# Side-chain substitutions in a minibinder against an HU family protein

An exposed β-strand edge beside a largely nonpolar helical surface poses a twofold chemical problem: a binder has to satisfy backbone hydrogen-bonding groups while covering hydrophobic side chains fringed by charges. The target here, an HU family DNA-binding protein from a Gammaproteobacteria bacterium, presented such a site. All structures and binding effects described were computed, and none was observed experimentally.

Target sequence: MKKTPSESPAGPVMRADIEQRFRNNLNMTVFGAKAMAAAILDIYCRHLVSGNTIEMRTVGKIESRYRTPRRHHLVTEGRTRMTPAHRVLRFSPSLKLRARMLEHHRENDAEEA

Starting 69-residue minibinder: HVRLRVYEEDGSYYLEKVKDSGKKVTLKIKNNKVFLYKNGELVYEVSASEENSESVFKKAADKFFDLLQ

A model of the two together, with the target as the first chain:
């Protein structure tokens, strides 16, 4: 009989989890890992705001995409609205990441079979 | 136009930005140290202690962002 895990224990990856990876993989102190995670996130944000692309080797890329203005008619209001031009972010996973996700899925299905 | 590449190699973590001209800035992280390279030349190196890690690494991030401007 398989246990159904609680939804709570599988929550989102927190910044603390990233900090622990820095400590384990980069041989950093607790304070160093915390400060570095904050600095890296700041670098990511500032570059994304500037319209730059972030390429993370073996993971994927985050890019800023331009959305043109759009005009549409709201029949219930009897008027035309404009969606102004804006930028959105798009994550595109790498082929390596996609393959790892498929492999993990197959392993879980095999265990359940 | 700038592309930020992020990767890990030999126990070091790298953030690297390259302009279309081929000019680049690299931020390397290892052992509580940050190294900044401009076109392969080391231009800034700092180590952090427990007391100053936040300010030291924020300053390094500011320098990284401002290089090639």
């Amino acid at each position: 009989m398989k246990k159904t895990p609680s939804e709570s224990p599988a929550g989102p990856v927190m910044r603390a989890d990233i900090e622990q990876r820095f400590r384990n993989n980069l041989n950093m102190t607790v304070f160093g890992a915390k400060a570095m995670a904050a600095a890296i996130l700041d670098i990511y944000c500032r570059h994304l705001v500037s319209g730059n692309t972030i390429e993370m080797r073996t993971v994927g890329k985050i890019e800023s995409r331009y959305r043109t203005p759009r005009r549409h008619h709201l029949v219930t209001e009897g008027r035309t609205r404009m969606t102004p031009a804006h930028r959105v972010l798009r994550f595109s996973p790498s082929l390596k990441l996609r393959a790892r996700m498929l492999e993990h899925h197959r392993e879980n299905d095999a265990e359940e079979a | 136009h700038v592309r930020l590449r992020v990767y890990e190699e030999d126990g070091s973590y790298y953030l690297e930005k390259v302009k279309d001209s081929g000019k680049k800035v690299t931020l390397k992280i290892k052992n509580n140290k940050v190294f900044l390279y401009k076109n392969g030349e080391l231009v800034y190196e700092v180590s952090a202690s427990e007391e100053n890690s936040e300010s030291v690494f924020k300053k390094a991030a500011d320098k990284f962002f401002d290089l090639l401007q």

Each variant was built on the current lead and compared with it. Residues belong to the binder unless labelled as the target's.

## The paired strand and the helical face

The first variant combined V6F, Y7H, E50I and F57I. V6 had contacted target Y44 and M56, Y7 target R57, and F57 target M28, G32, A35 and M36, while E50 grazed target F31. Predicted affinity decreased, and no reliable binding mode emerged. Phenylalanine may have been too bulky at position 6, whose backbone had paired with target E55 and R57.

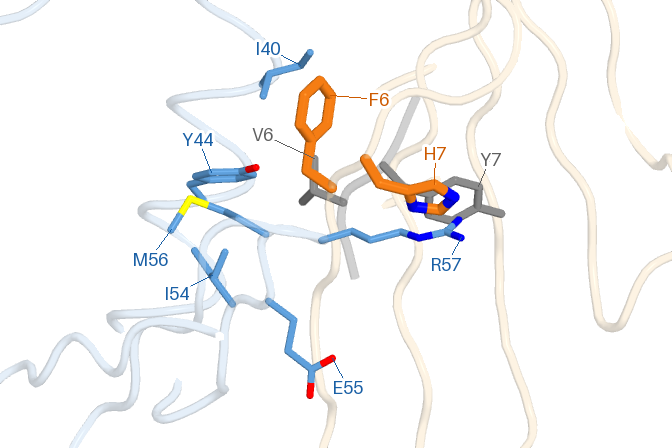
V6F and Y7H near target Y44, M56 and R57, with old side chains gray, new ones orange and target residues blue. These views use one predicted model apiece and draw its polar contacts as dashes; the text counts only contacts that most of the models share.

L4I and F57H changed the leucine lying against target H47 and I54 and the ring covering target G32 and M36. The pair was predicted to destabilize the complex. The geometry was uncertain, but altered branching on the strand or a polar ring on a nonpolar patch could have been responsible.

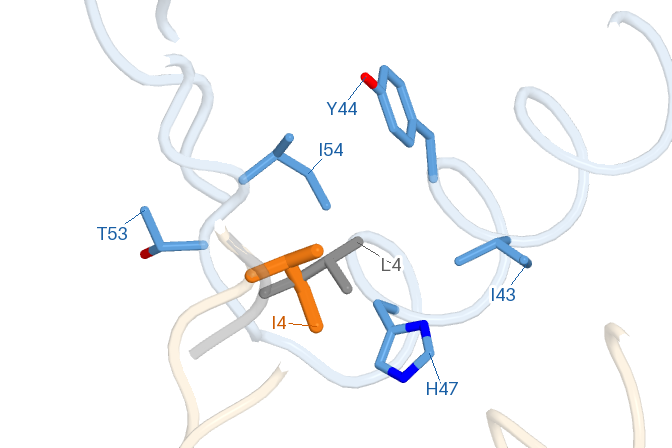
L4I beside target H47, T53 and I54.

F57D replaced the same ring, and F65L replaced another that rested on target R46 and H47. Predicted affinity fell sharply. No dependable contacts could be assigned, although burying a carboxylate among methionines would probably be costly.

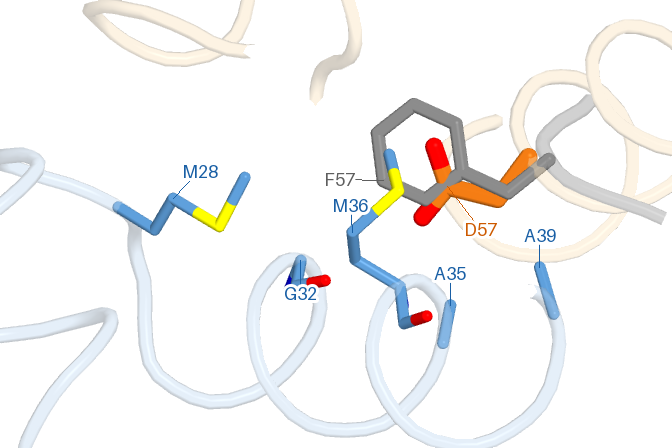
F57D among target M28, G32, A35 and M36.

The next variant carried R5S, V6I, Y13F and A61F. R5 had formed a salt bridge with target E55, and V6 had touched target Y44 and M56. Y13 had met target F22, L26 and I40, and A61 target I43. Predicted affinity decreased, leaving the binder's placement unresolved. Crowding at position 6 or 61 was one possible cause.

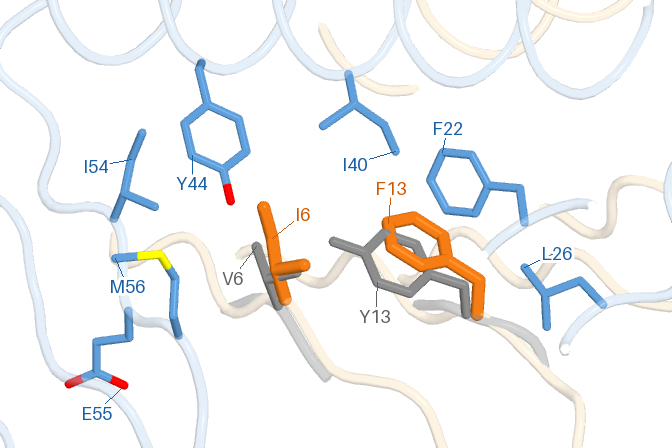
V6I and Y13F with target F22, L26, Y44 and M56.

Y13F was then paired with A61M, again altering the neighbours of target L26 and I43. Predicted affinity rose, and this variant became the current lead. F13 retained target L26 and I40, while M61 reached target A39, I40 and I43. Flexible methionine plausibly filled space that alanine had left empty, though its contribution could not be separated from that of Y13F.

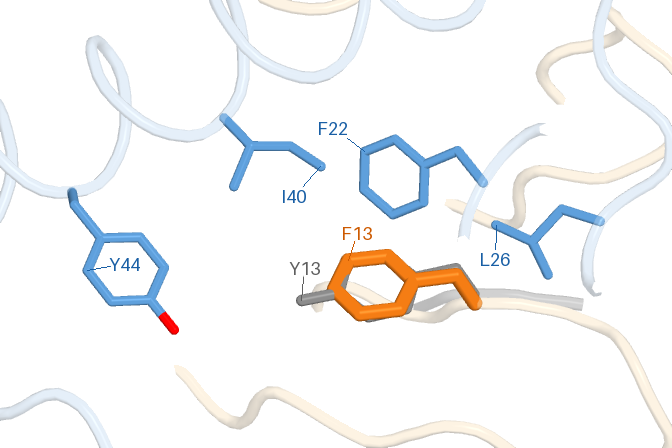
Y13F near target F22, L26 and I40.

## The start of the binder helix and the strand edge

E50D, S53A and L68I came together. E50 had contacted target T29 and hydrogen-bonded to the backbone of target V30 and F31. S53 had skimmed target T29, F31, G32 and A35, and L68 had no lasting contact. The combination was predicted to stabilize the complex and was carried forward. D50 hydrogen-bonded to target T29 and lay against target F31, A53 stayed in light contact, and I68 had no steady partner. The shorter acid or alanine's preference for helices may have helped.

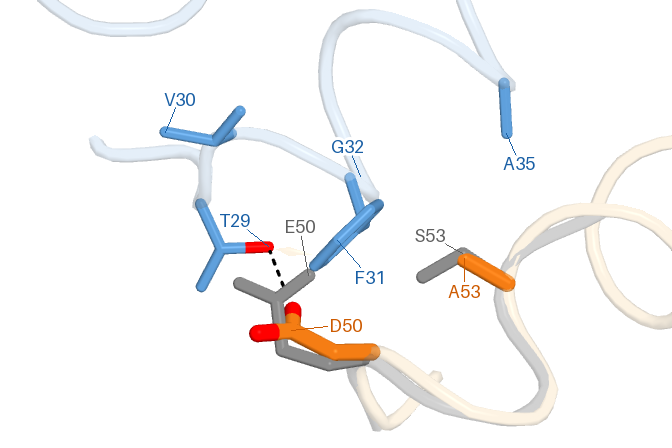
E50D and S53A beside target T29, F31, G32 and A35.

L36I, A53P, F57Y and M61I altered a noncontacting leucine, the alanine near target G32, the ring on target M36 and the methionine on target A39 and I43. A large decrease in predicted affinity followed. Y57 and I61 kept the same partners, and P53 pressed on target F31 and G32, but N31 and N32 lost hydrogen bonds to target N27 and T29. Proline may have distorted the helix, or the tyrosine hydroxyl may have been poorly accommodated.

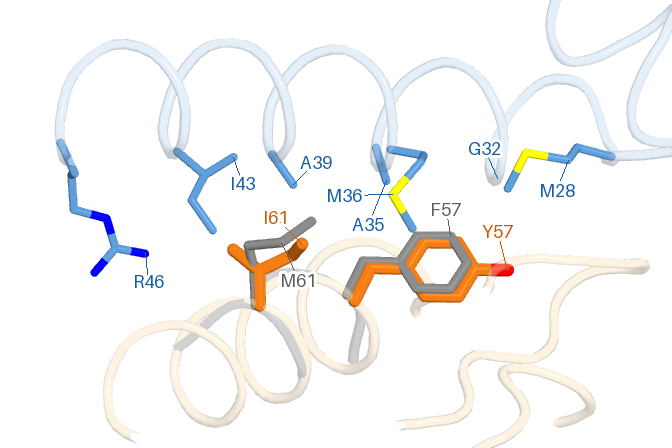
F57Y and M61I against target M28, M36, A39 and I43.

V2I, R5S, S12G and A53T removed an arginine lying on target E55 and changed residues that only brushed target N52 and T53 (V2), L26 (S12) and G32 (A53). Predicted affinity dropped steeply. Without a credible bound structure, the cause remained unclear.

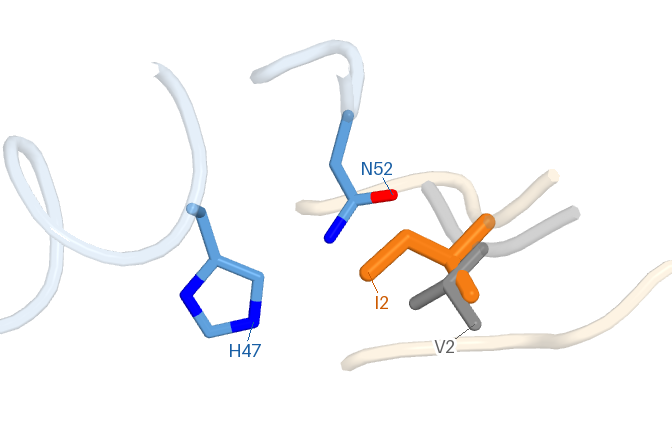
V2I near target H47 and N52, with the variant laid onto the earlier design's pose.

V6L and F57Q revisited the valine on target Y44 and M56 and the ring on target M28 and M36. Together they were predicted to destabilize the complex greatly. New contacts could not be established, but leucine may have fitted poorly, and glutamine offered little hydrophobic surface.

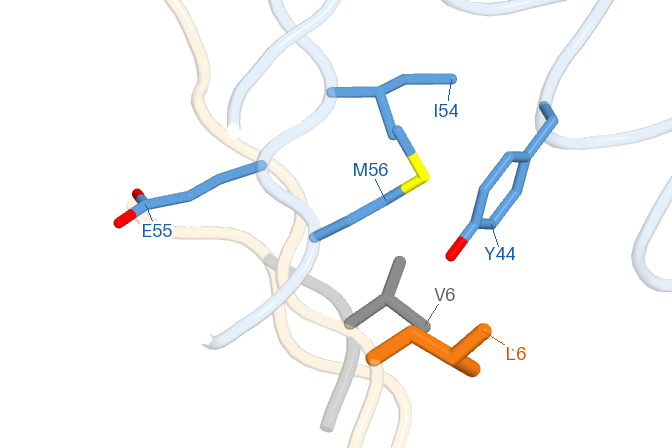
V6L beside target Y44 and M56.

L4I, E8D and D50H affected, respectively, packing against target H47 and I54, a salt bridge to target R21 and a hydrogen bond to target T29. Predicted affinity fell markedly, and the binder had no well-defined position. Isoleucine may have disturbed the strand pairing, or aspartate may have been too short for the salt bridge.

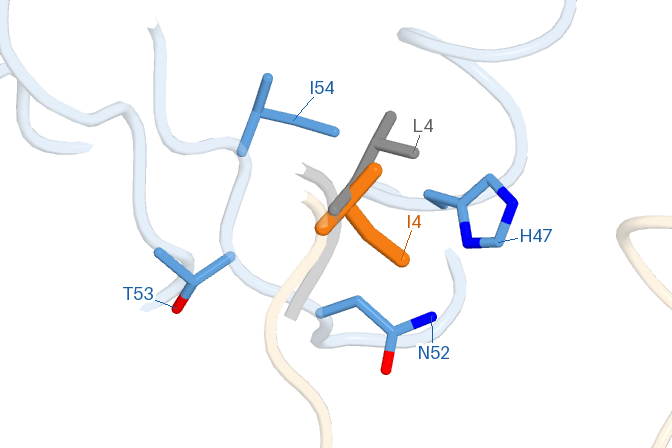
L4I near target H47, N52, T53 and I54.

## The binder termini around target H47 and E55

V2S, L27A, N31D and F65Y were introduced together. V2 had grazed target N52 and T53, and L27 lacked steady contact. N31 had hydrogen-bonded to target L26 and N27, and F65 had covered target I43, R46 and H47. Predicted affinity increased, making this the current lead. S2 formed backbone hydrogen bonds with target H47, N52 and T53. Y65 kept the ring's packing and added a hydrogen bond to target H47, while contacts at positions 27 and 31 were unchanged. The added bonds may have secured this end of the interface.

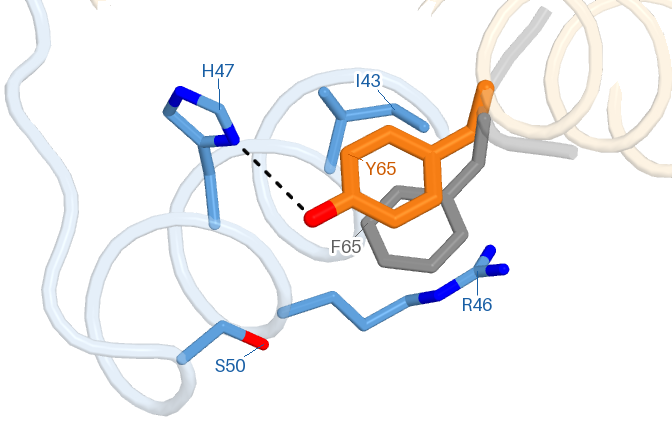
F65Y with target I43, R46, H47 and S50.

L4N and E8A replaced the leucine on target H47 and the glutamate engaging target R21 and N25. The result was a large fall in predicted affinity. N4 still touched target H47 but lost its backbone pairing with target T53, A8 made no stable contact, and S2 lost much of its hold. Both ends of the strand had probably loosened.

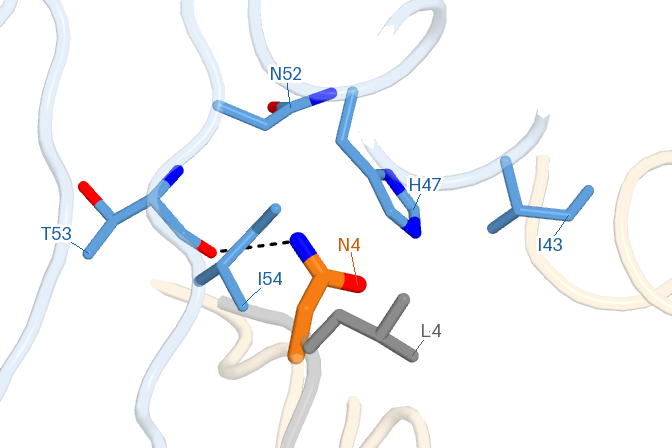
L4N beside target H47, T53 and I54.

R3P, N39D and E51D changed two noncontacting loop residues and an arginine that formed a salt bridge with target E55 close to the like-charged target K61. Predicted affinity was essentially unchanged, and the current lead was retained. P3 rested on target T53 and E55, while S2 lost hydrogen bonds to target H47 and N52. New packing and reduced repulsion may have offset the lost bonds.

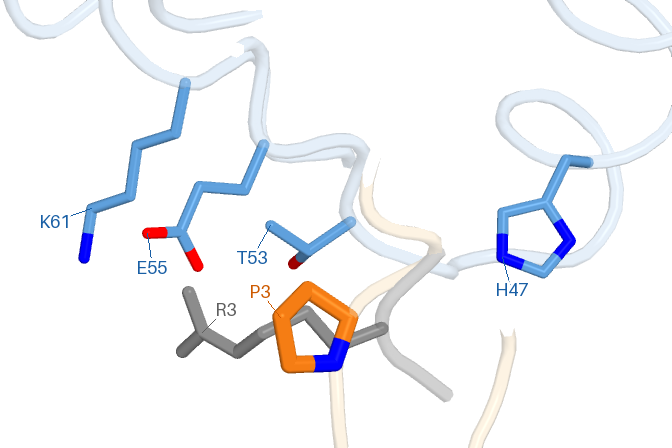
R3P near target T53, E55 and K61.

R3P with R5L replaced both arginines that paired with target E55. Predicted affinity held level, and neither substitution was adopted. P3 and L5 both lay against that glutamate, suggesting that packing could stand in for these salt bridges.

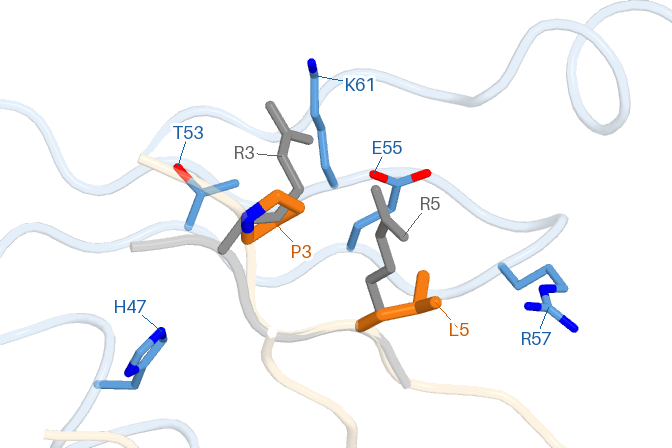
R3P and R5L along target T53, E55 and R57.

R3P and N39D again changed the arginine beside target E55 and a noncontacting asparagine, this time leaving E51 intact. The predicted stability of the complex was similar, so the current lead stood. P3 and S2 behaved as before, and Y65 gained a hydrogen bond to target S50. The presence or absence of E51D thus seemed unimportant.

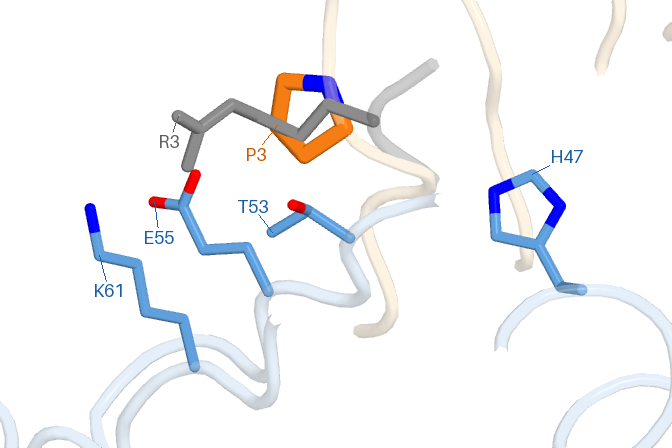
R3P with target H47, T53, E55 and K61.

## The nonpolar surface from target F22 to I40

F13V and A53V replaced the ring on target F22, L26 and I40 and the alanine skimming target F31, G32 and A35. Predicted affinity decreased greatly. V13 reached only target L26, V53 packed more closely against its neighbours, and I29 lost target M28. A gap at position 13, crowding at position 53, or both could have accounted for this.

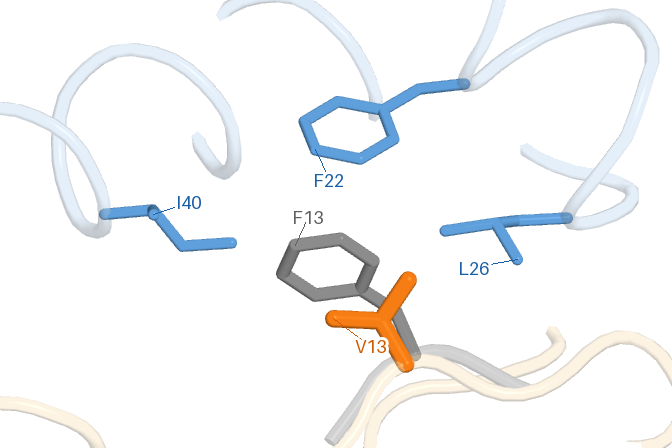
F13V among target F22, L26 and I40.

R3P, I29V, E51D and F57R altered the arginine at target E55, the isoleucine on target M28 and M36, a noncontacting glutamate and the ring spanning target M28, G32, A35 and M36. This set was predicted to destabilize the complex severely. Both V29 and R57 lost target M28. Since R3P and E51D had been tolerated earlier, reduced hydrophobic cover and a charge on this patch were the likelier causes.

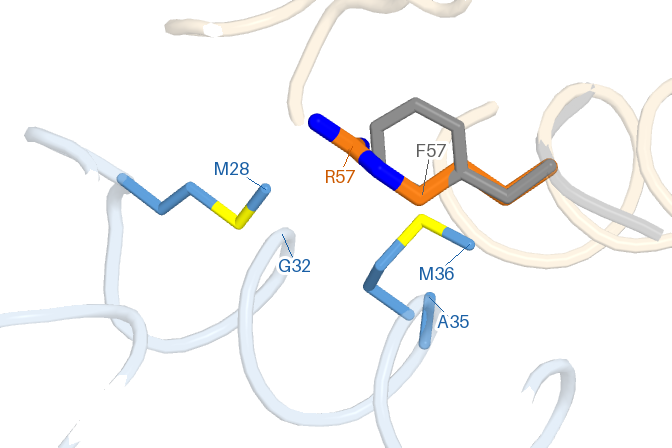
F57R against target M28, G32, A35 and M36.

## The interface as a whole

The best design carried V2S, Y13F, L27A, N31D, E50D, S53A, A61M, F65Y and L68I. Its predicted affinity was far above that of the starting design, and its interface was modelled with confidence.

Final sequence: HSRLRVYEEDGSFYLEKVKDSGKKVTAKIKDNKVFLYKNGELVYEVSASDENAESVFKKAMDKFYDLIQ

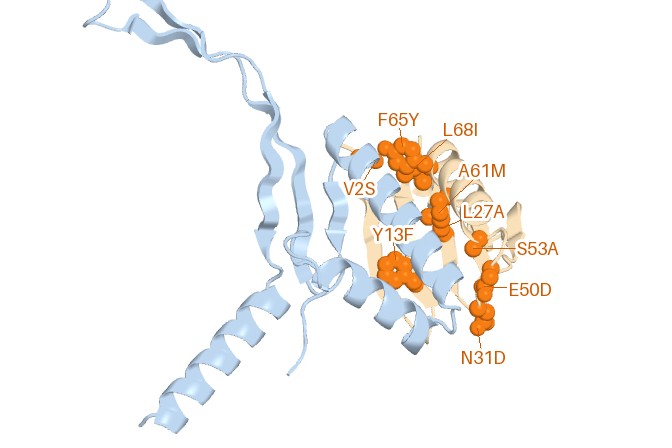
The final complex, with the target pale blue, the binder pale orange and side chains that differ from the start as orange spheres.

No substitution was tested alone, so the preferences of each position were inferred. The predictions favored a strand paired with target T53 to R57, bearing nonpolar L4 and V6, with E8 reaching target R21. Over the target helices they favored phenylalanine at 13 and 57, isoleucine at 29, flexible methionine at 61 and small alanine at 53. At the margins they favored hydrogen bonds from S2, D50 and Y65, whereas the arginine salt bridges to target E55 appeared replaceable.

The predictions disfavored every variant that replaced L4, V6 or F57, even conservatively. They also argued against shortening E8, shrinking F13 to valine, placing phenylalanine or isoleucine at 61, or introducing proline or a β-branched residue at 53.